# Side-chain replacements in an antibody Fv against bacteriophage Gp15

The surface of bacteriophage Gp15 protein covered by this Fv is a patchwork of helices and loops, with aromatic, aliphatic and acidic side chains. All structures and outcomes here are computed, and none has been tested by experiment.

Target: MKKWSHLYDFKQNQSSKENFRWYDLYEDWDLIEASFAQQYGIRLRHEPYMPWSEFSALLTGLNHETPLGQIISIRSEDDKDMLKNFSAKEKKLRNEWRSKEAKRLIKDNPDIIESQLSGLQSALKAAYTN

Starting Fv: VH: QVQLKESGPGLVAPSQSLSITCTVSGFSLTSREVHWVRQPPGKGLEWLGVIYSGGPNDYNSALMSRVSISKDNSKSQVFLKMKSLQTDDTAMYYCARLRFPFSFGPGGFAYWGQGTSVTVSS VL: QAVVTQESALTTSPGETVTLTCRSSTGAVTTGNFANWVQEKPDHLFTGLIGGTSNRVPGVPARFSGSLIGDKAALTITGAQTEDEAIYFCALWSGLSWVFGGGTKLTVL

Predicted structure:
């Protein structure tokens, strides 16, 4: 079975060094597998020869009702009316991801400036305070 | 609050090039995509392309030889460039963003700029 | 290339239910087309209503709903109001690009 982690480079998560990511192929692999099974009926662990281009297209085609889509929608929420209605669990999931990813982004890009991260101020602030 | 605002030249001569700037706020271009859409007078909408947070852009195949999209993350600006303009390129030009970060976006084209008018005439 | 077809115009009355449809020339509309609905009001005011077939954009009234009906995407307005008079565009992801329909002019009288 090929490891999918070495073949992943697709439009919304390419060049993870310079981009704020909404998911990670390694950390979220169980969600990716569940989402492929739910939306496509595909069992990724039984697909050793799926081409990268096919995997990438299917991954970007996942909808919000899948396990991965639901997690990404929570992590990426930036509408303040929606945020007012988040549960404590949703706020925790969102804040933990955004803080961790902000730390990674700053660590990997020491020359990054605040203006490039406009709209991520809460995560950036948390990253600088520890 | 997510906002997008277009700025363009207004009037352009045929065969010349168009440059339109979309200035965004409330989100980072390092984390989210921006789409370009136009509407010719009295007609429907036409999708021109998208610039993602990273990786290659996607374009309307009918226009891809003439259209390029670029950005400057530090200025929160996205640039639409279109060459070899003709009178049928006269339109309102919009930048827009999807609700969620997937390029196919459940939640729709939730955020739109006010648009900028471009007239191509001799 | 795909062509997305919508009714050119529909008329309804306040309180009535009206359904707008969106068809693809390439085949049945599926969830993989991520059907989008966008409202245009006078002076080029665009408001996203629905994406991913059925997901309301935050702040969109509950009377707007999206679905698949047969081979088409559908926007249903349950209890239309006079302020719903507008042009409604659908957009479908074709696997390569977004394709917009020609728009439906909804009149509420």
């Amino acid at each position: 079975m090929k490891k999918w982690s070495h073949l992943y480079d697709f439009k919304q998560n390419q060049s993870s060094k310079e981009n704020f990511r909404w998911y990670d192929l390694y950390e979220d692999w169980d969600l990716i597998e569940a989402s492929f099974a739910q939306q496509y009926g595909i069992r990724l662990r039984h697909e050793p020869y799926m081409p990268w281009s096919e995997f990438s297209a299917l991954l970007t085609g996942l909808n919000h009702e899948t396990p991965l889509g639901q997690i990404i929608s929570i992590r990426s929420e930036d509408d303040k009316d929606m945020l007012k209605n988040f549960s404590a669990k949703e706020k925790k999931l969102r804040n933990e991801w955004r803080s961790k990813e902000a730390k990674r982004l700053i660590k990997d890009n020491p020359d990054i400036i605040e203006s490039q991260l406009s709209g991520l101020q809460s995560a950036l602030k948390a990253a600088y305070t520890n | 609050q997510v906002q997008l605002k277009e700025s363009g030249p207004g009037l352009v001569a045929p065969s010349q090039s168009l440059s339109i700037t979309c200035t965004v706020s409330g989100f980072s271009l390092t984390s989210r995509e921006v789409h370009w859409v136009r509407q010719p007078p009295g007609k429907g909408l036409e999708w021109l392309g998208v610039i993602y947070s990273g990786g290659p852009n996607d374009y309307n195949s009918a226009l891809m030889s003439r259209v390029s999209i670029s950005k400057d993350n530090s200025k929160s600006q996205v640039f639409l460039k279109m060459k070899s303009l003709q009178t049928d390129d006269t339109a309102m030009y919009y930048c827009a963003r999807l609700r969620f970060p997937f390029s196919f976006g459940p939640g729709g084209f939730a955020y739109w700029g006010q648009g900028t008018s471009v007239t191509v005439s001799s | 290339q795909a062509v997305v077809t919508q009714e050119s115009a529909l008329t309804t009355s306040p309180g009535e239910t009206v359904t707008l449809t969106c068809r693809s020339s390439t085949g049945a509309v599926t969830t993989g087309n991520f059907a989008n609905w966008v409202q245009e009001k006078p002076d080029h005011l665009f408001t996203g209503l629905i994406g991913g077939t059925s997901n309301r954009v935050p702040g969109v009234p509950a009377r707007f709903s999206g679905s698949l009906i047969g081979d088409k995407a559908a926007l249903t307005i349950t209890g239309a109001q006079t302020e719903d008079e507008a042009i409604y565009f659908c957009a479908l992801w074709s696997g390569l690009s977004w394709v917009f329909g020609g728009g439906t002019k909804l009149t509420v009288l």

Numbering is sequential along each chain. Binder residues are marked VH or VL; unmarked residues are the target's. Each mutant is compared with its parent, the best design so far.

## VH Phe27Glu and VH Tyr111Phe

Glutamate goes in place of VH Phe27 and phenylalanine in place of VH Tyr111, both of which graze Asp78. Bearing these replacements, the binder is predicted to bind far less strongly. No reliable pose emerges, perhaps because the glutamate brings negative charge toward Asp78.

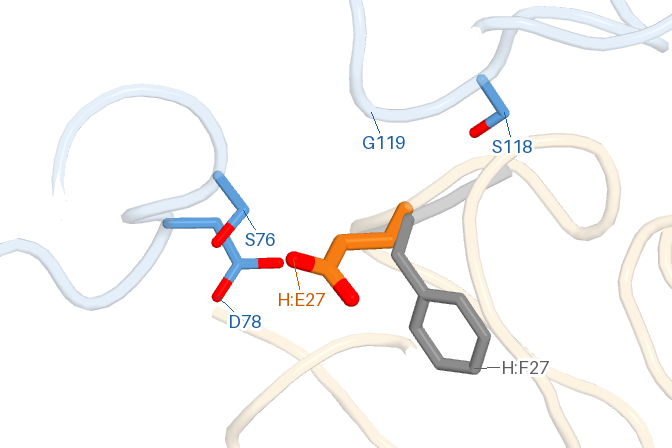
Glutamate (orange) in place of VH Phe27 (gray), overlaid on the parent's pose, with target Asp78, Ser118 and Gly119 (blue). These views use one predicted model apiece and draw its polar contacts as dashes; the text follows the consensus of the predictions, so the two can differ.

## VH Gly55Trp and VH Asp58Leu

This mutant has tryptophan in place of VH Gly55, which brushes Lys11, and leucine in place of VH Asp58, which has no lasting contact. The modelled complex is less tight than the parent's. The tryptophan rests on Ser56 and Thr60, but VH Ser28 loses Leu120 and VL Pro58 loses Asp79, so the added bulk may disturb the fit elsewhere.

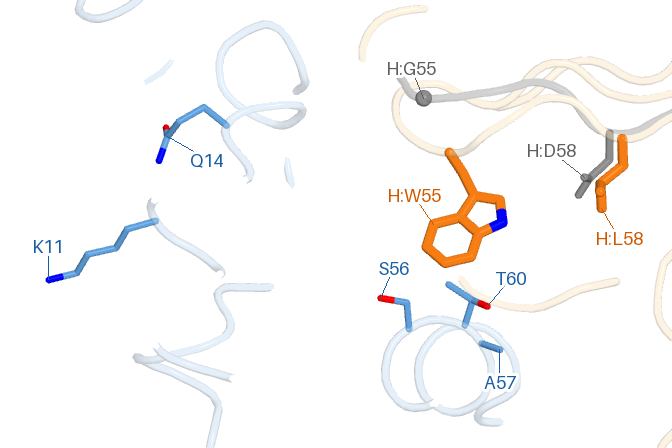
VH Gly55Trp and VH Asp58Leu, with Lys11, Ser56 and Thr60.

## VH Gly54Pro and VH Asp58Glu

Proline in place of VH Gly54, which lightly touches Lys11 and Asn19, accompanies glutamate in place of the noncontacting VH Asp58. Affinity is expected to fall steeply. The complex cannot be modelled with confidence; this CDR-H2 turn may need glycine's small size or backbone freedom.

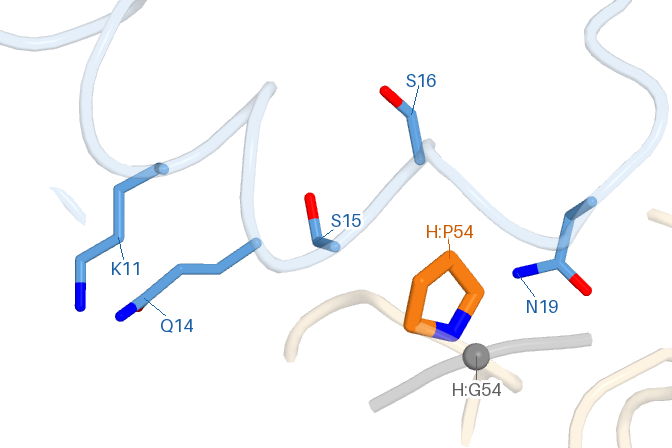
VH Gly54Pro, with Lys11, Gln14 and Asn19.

## VH Ser31Tyr and VH Tyr111Asn

VH Ser31 nestles against Phe20 and Trp22, hydrogen-bonding to the latter through its backbone. With tyrosine in its place, and asparagine in place of VH Tyr111 beside Asp78 and Asp79, predicted binding is much weaker. The pose becomes uncertain, plausibly because a ring cannot fit where serine sits.

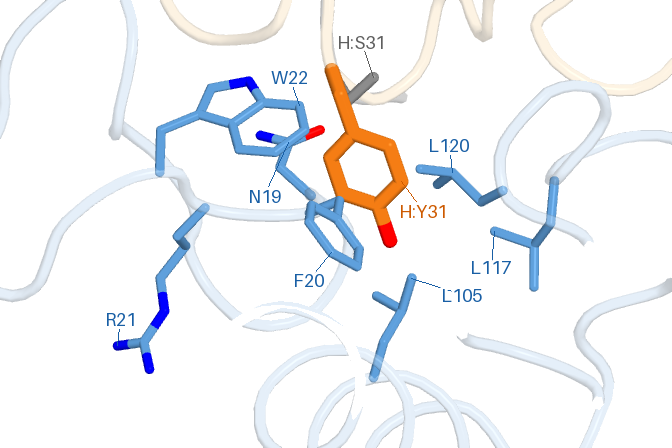
VH Ser31Tyr overlaid on the parent's pose, with Phe20 and Trp22.

## VH Phe102Tyr and VH Tyr111His

Tyrosine goes in place of VH Phe102, which skims Thr60, and histidine in place of VH Tyr111 at the acidic loop's edge. The complex is predicted to be far looser than the parent's. No dependable pose results, and the parent's faint contacts do not explain why.

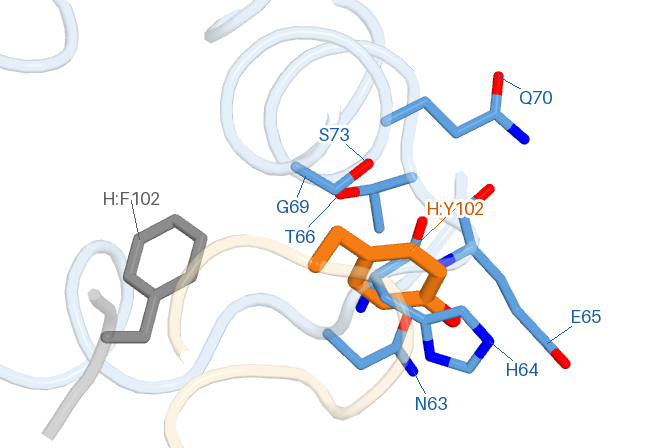
VH Phe102Tyr overlaid on the parent's pose, with His64, Gly69 and Ser73.

## VH Thr30Ile and VH Phe102Tyr

Tyrosine in place of VH Phe102, near Thr60, is now paired with isoleucine in place of VH Thr30, whose backbone hydrogen-bonds to that of Phe20. Predicted affinity increases, and this mutant becomes the parent.

The isoleucine keeps the backbone bond and packs against Leu117, while VH Asn73 gains Gln116 and VL Pro58 loses Asp79. The tyrosine makes no steady contact, so hydrophobic packing by the isoleucine is the likelier benefit, though it is not isolated. Evidently the tyrosine can be tolerated, which casts suspicion on the previous mutant's histidine.

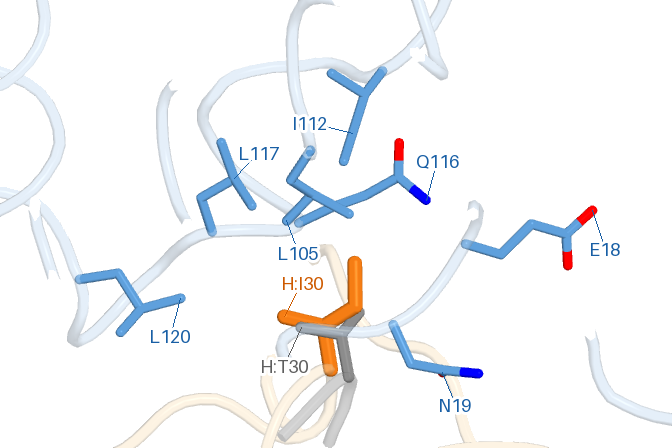
VH Thr30Ile, with Leu105, Gln116 and Leu117.

## VH Ile30Val and VH Tyr102Asp

This mutant has valine in place of VH Ile30, which touches Phe20 and Leu117, and aspartate in place of the noncontacting VH Tyr102. It is predicted to bind much less strongly, with no trustworthy pose. Valine may fall short of Leu117, or CDR-H3 may suffer from trading a ring for a charge.

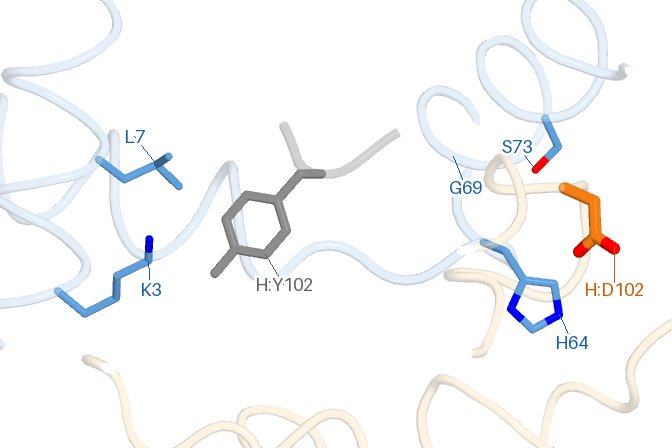
VH Tyr102Asp overlaid on the parent's pose, with His64, Gly69 and Ser73.

## VH Ser31Gly and VH Gly54Arg

Glycine goes in place of VH Ser31, against Phe20 and Trp22, and arginine in place of VH Gly54, just touching Asn19. The modelled complex is far weaker, and its pose unreliable. Lost packing in CDR-H1 or crowding in CDR-H2 could each be responsible.

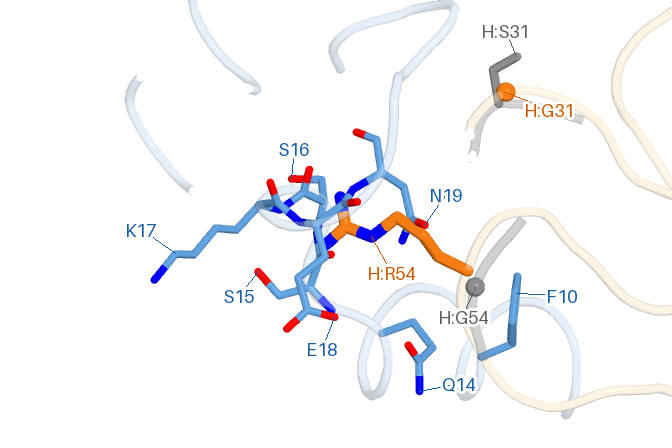
VH Ser31Gly and VH Gly54Arg overlaid on the parent's pose, with Lys17, Glu18 and Asn19.

## VH Tyr111Arg and VL Leu96Arg

Arginine goes in place of both VH Tyr111, which grazes Asp79, and VL Leu96, which lacks a steady contact. Affinity is expected to stay about level, so the parent is retained.

VH Arg111 forms salt bridges with Asp78 and Asp79, and VL Arg96 brushes Thr60. However, VH Ile30 loses Leu117 and VH Asn73 loses Gln116. These losses may offset the gains, and exposed salt bridges often add little because water competes for the charges.

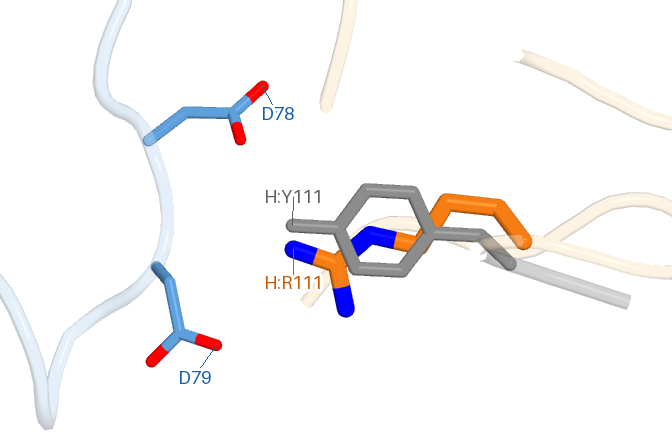
VH Tyr111Arg, with Asp78 and Asp79.

## VH Asp58Asn and VH Tyr102Trp

Asparagine goes in place of VH Asp58 and tryptophan in place of VH Tyr102; neither old residue holds a steady contact. Bearing these replacements, the binder is predicted to bind more strongly, and it becomes the parent.

The tryptophan packs on Thr60, while the asparagine remains out of contact. The pose shifts: VH Phe27 settles against Asp78 and VH Ser53 hydrogen-bonds to Asn19, at the cost of hydrogen bonds from VH Ser28 and VH Ile30. The larger ring's reach is a plausible cause, although removing the aspartate's charge may also help.

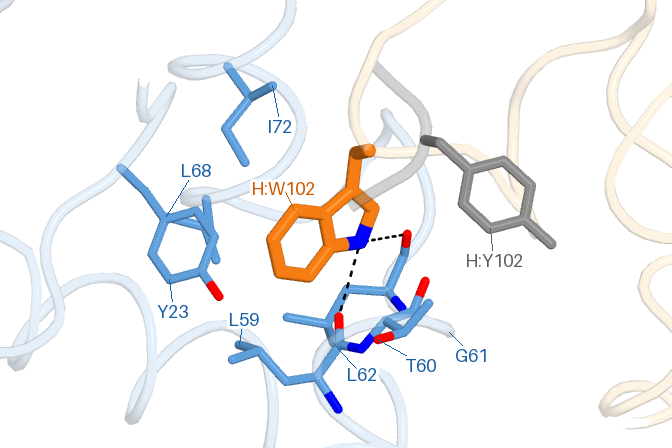
VH Tyr102Trp, with Thr60, Leu62 and Ile72.

## VH Phe27Ala and VH Arg32Glu

This mutant has alanine in place of VH Phe27, which lies against Asp78, and glutamate in place of VH Arg32, which lies against Trp22. Its predicted complex is much less tight. The Fv adopts a different pose in which neither new residue holds a contact, suggesting that at least one of the old side chains helps seat CDR-H1.

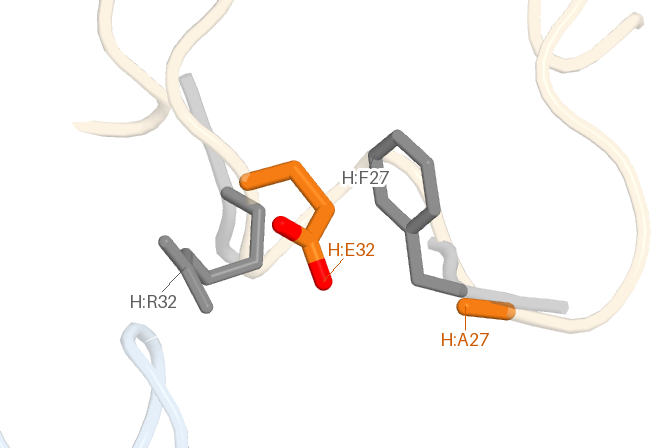
VH Phe27Ala and VH Arg32Glu, with the parent overlaid on the mutant's pose and no target residue near enough to draw.

## VH Phe27Leu and VL Asn55Asp

Leucine in place of VH Phe27, which contacts Asp78, accompanies aspartate in place of VL Asn55, which contacts His64. Computed affinity drops sharply. The aspartate keeps His64, but the leucine only skims Ser118 and Gly119. The pose shifts, restoring some hydrogen bonds while breaking packing on Leu117 and between VH Arg32 and Trp22. Leucine may be a poor stand-in for a flat ring.

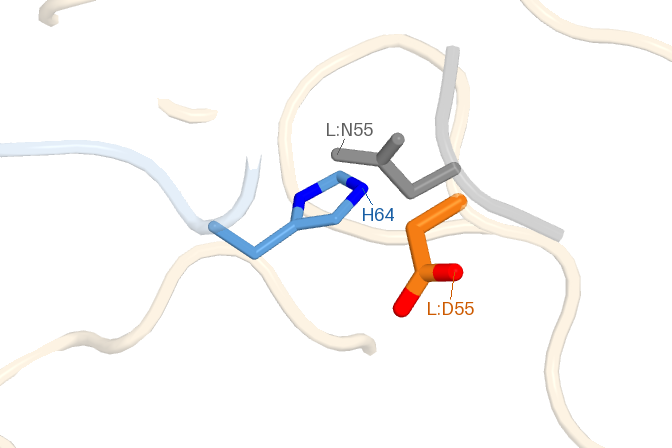
VL Asn55Asp beside His64, with the parent overlaid on the mutant's pose.

## VH Trp102Gly and VL Asn55His

Glycine goes in place of VH Trp102, which rests on Thr60, and histidine in place of VL Asn55, beside His64. The binder is predicted to bind far less strongly. Although the histidine hydrogen-bonds to His64, the glycine scarcely reaches Thr60, and the shifted pose gives up contacts from CDR-H1 to Asp78 and Leu117. The added hydrogen bonds apparently cannot repay the lost packing.

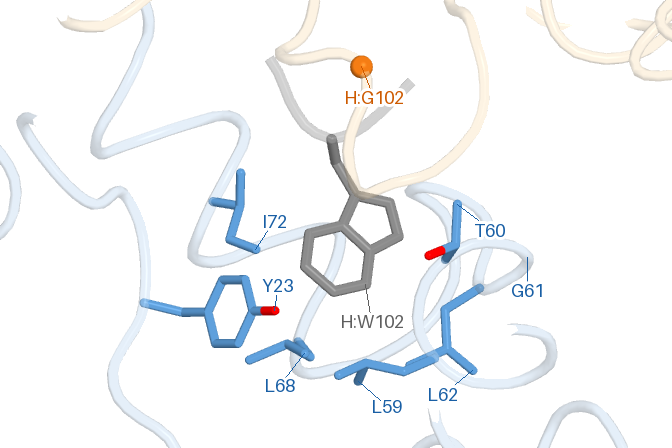
VH Trp102Gly, with Thr60, Leu62 and Ile72.

## VH Gly54Glu and VH Phe100Pro

This mutant has glutamate in place of VH Gly54, whose backbone hydrogen-bonds to Asn19, and proline in place of VH Phe100, which packs on Ser73. The modelled complex is much weaker and has no convincing pose. Glutamate may crowd the turn, while proline removes an aromatic contact and could distort CDR-H3.

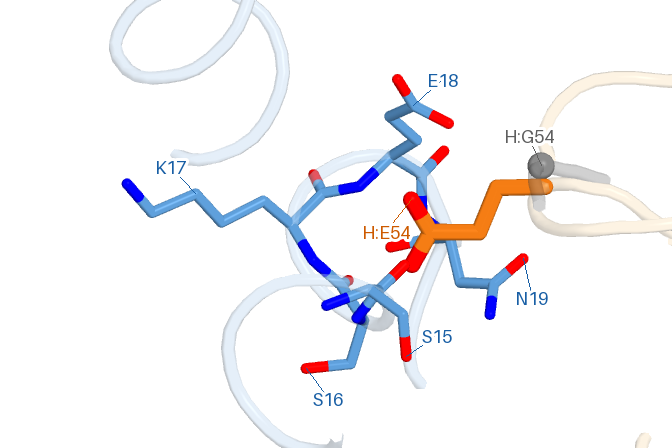
VH Gly54Glu overlaid on the parent's pose, with Lys17, Glu18 and Asn19.

## VH Ile30Asp and VH Trp102Asp

Aspartate goes in place of both VH Ile30, which packs on Leu105, Gln116 and Leu117, and VH Trp102, which covers Thr60. Affinity is expected to decrease greatly. No reliable pose is found, consistent with the cost of putting charges where nonpolar surfaces meet.

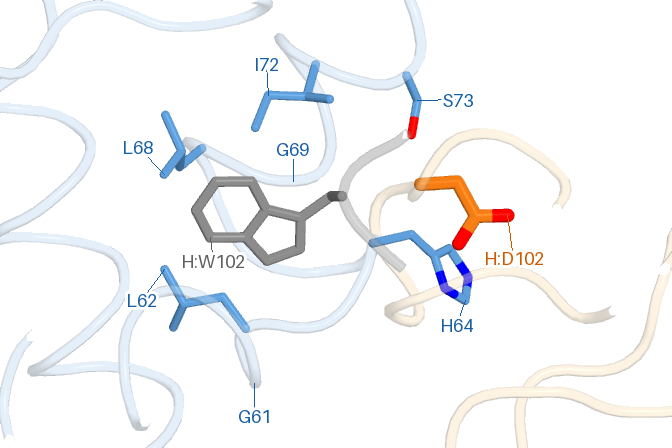
VH Trp102Asp overlaid on the parent's pose, with Leu62, Leu68 and Ile72.

## What the predictions favor

The best design has isoleucine in place of VH Thr30, asparagine in place of VH Asp58 and tryptophan in place of VH Phe102. Its interface is modelled with confidence, and its predicted binding is far stronger than that of the starting Fv.

Final Fv: VH: QVQLKESGPGLVAPSQSLSITCTVSGFSLISREVHWVRQPPGKGLEWLGVIYSGGPNNYNSALMSRVSISKDNSKSQVFLKMKSLQTDDTAMYYCARLRFPWSFGPGGFAYWGQGTSVTVSS VL: QAVVTQESALTTSPGETVTLTCRSSTGAVTTGNFANWVQEKPDHLFTGLIGGTSNRVPGVPARFSGSLIGDKAALTITGAQTEDEAIYFCALWSGLSWVFGGGTKLTVL

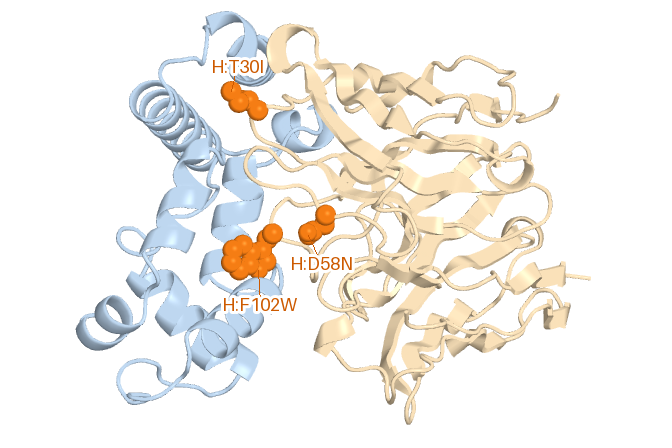
The final complex, with the target pale blue, the Fv pale orange and side chains that differ from the start as orange spheres.

Because the replacements come in pairs, preferences at single positions remain inferences. The predictions favor isoleucine at VH 30 against Leu105 and Leu117, tryptophan at VH 102 on Thr60, and phenylalanine at VH 27 against Asp78. They also favor keeping the small VH Ser31 and the long VH Arg32 on Trp22, and glycines at VH 54 and VH 55, whose backbones bond to Asn19 and Glu18.

In CDR-H3, VH Arg97 and VH Arg99 pair with Asp78 and Glu77, VH Phe100 rests on Ser73, and VH Pro101 meets Trp22, Ile72 and Ser76. From the other chain, VL Phe34 covers Thr60 and Gly61, and VL Asn55 touches His64.

The models argue against acidic residues at VH 27, 30, 32 and 102, against bulk or proline in the CDR-H2 turn, and against adding polar contacts at the expense of existing packing.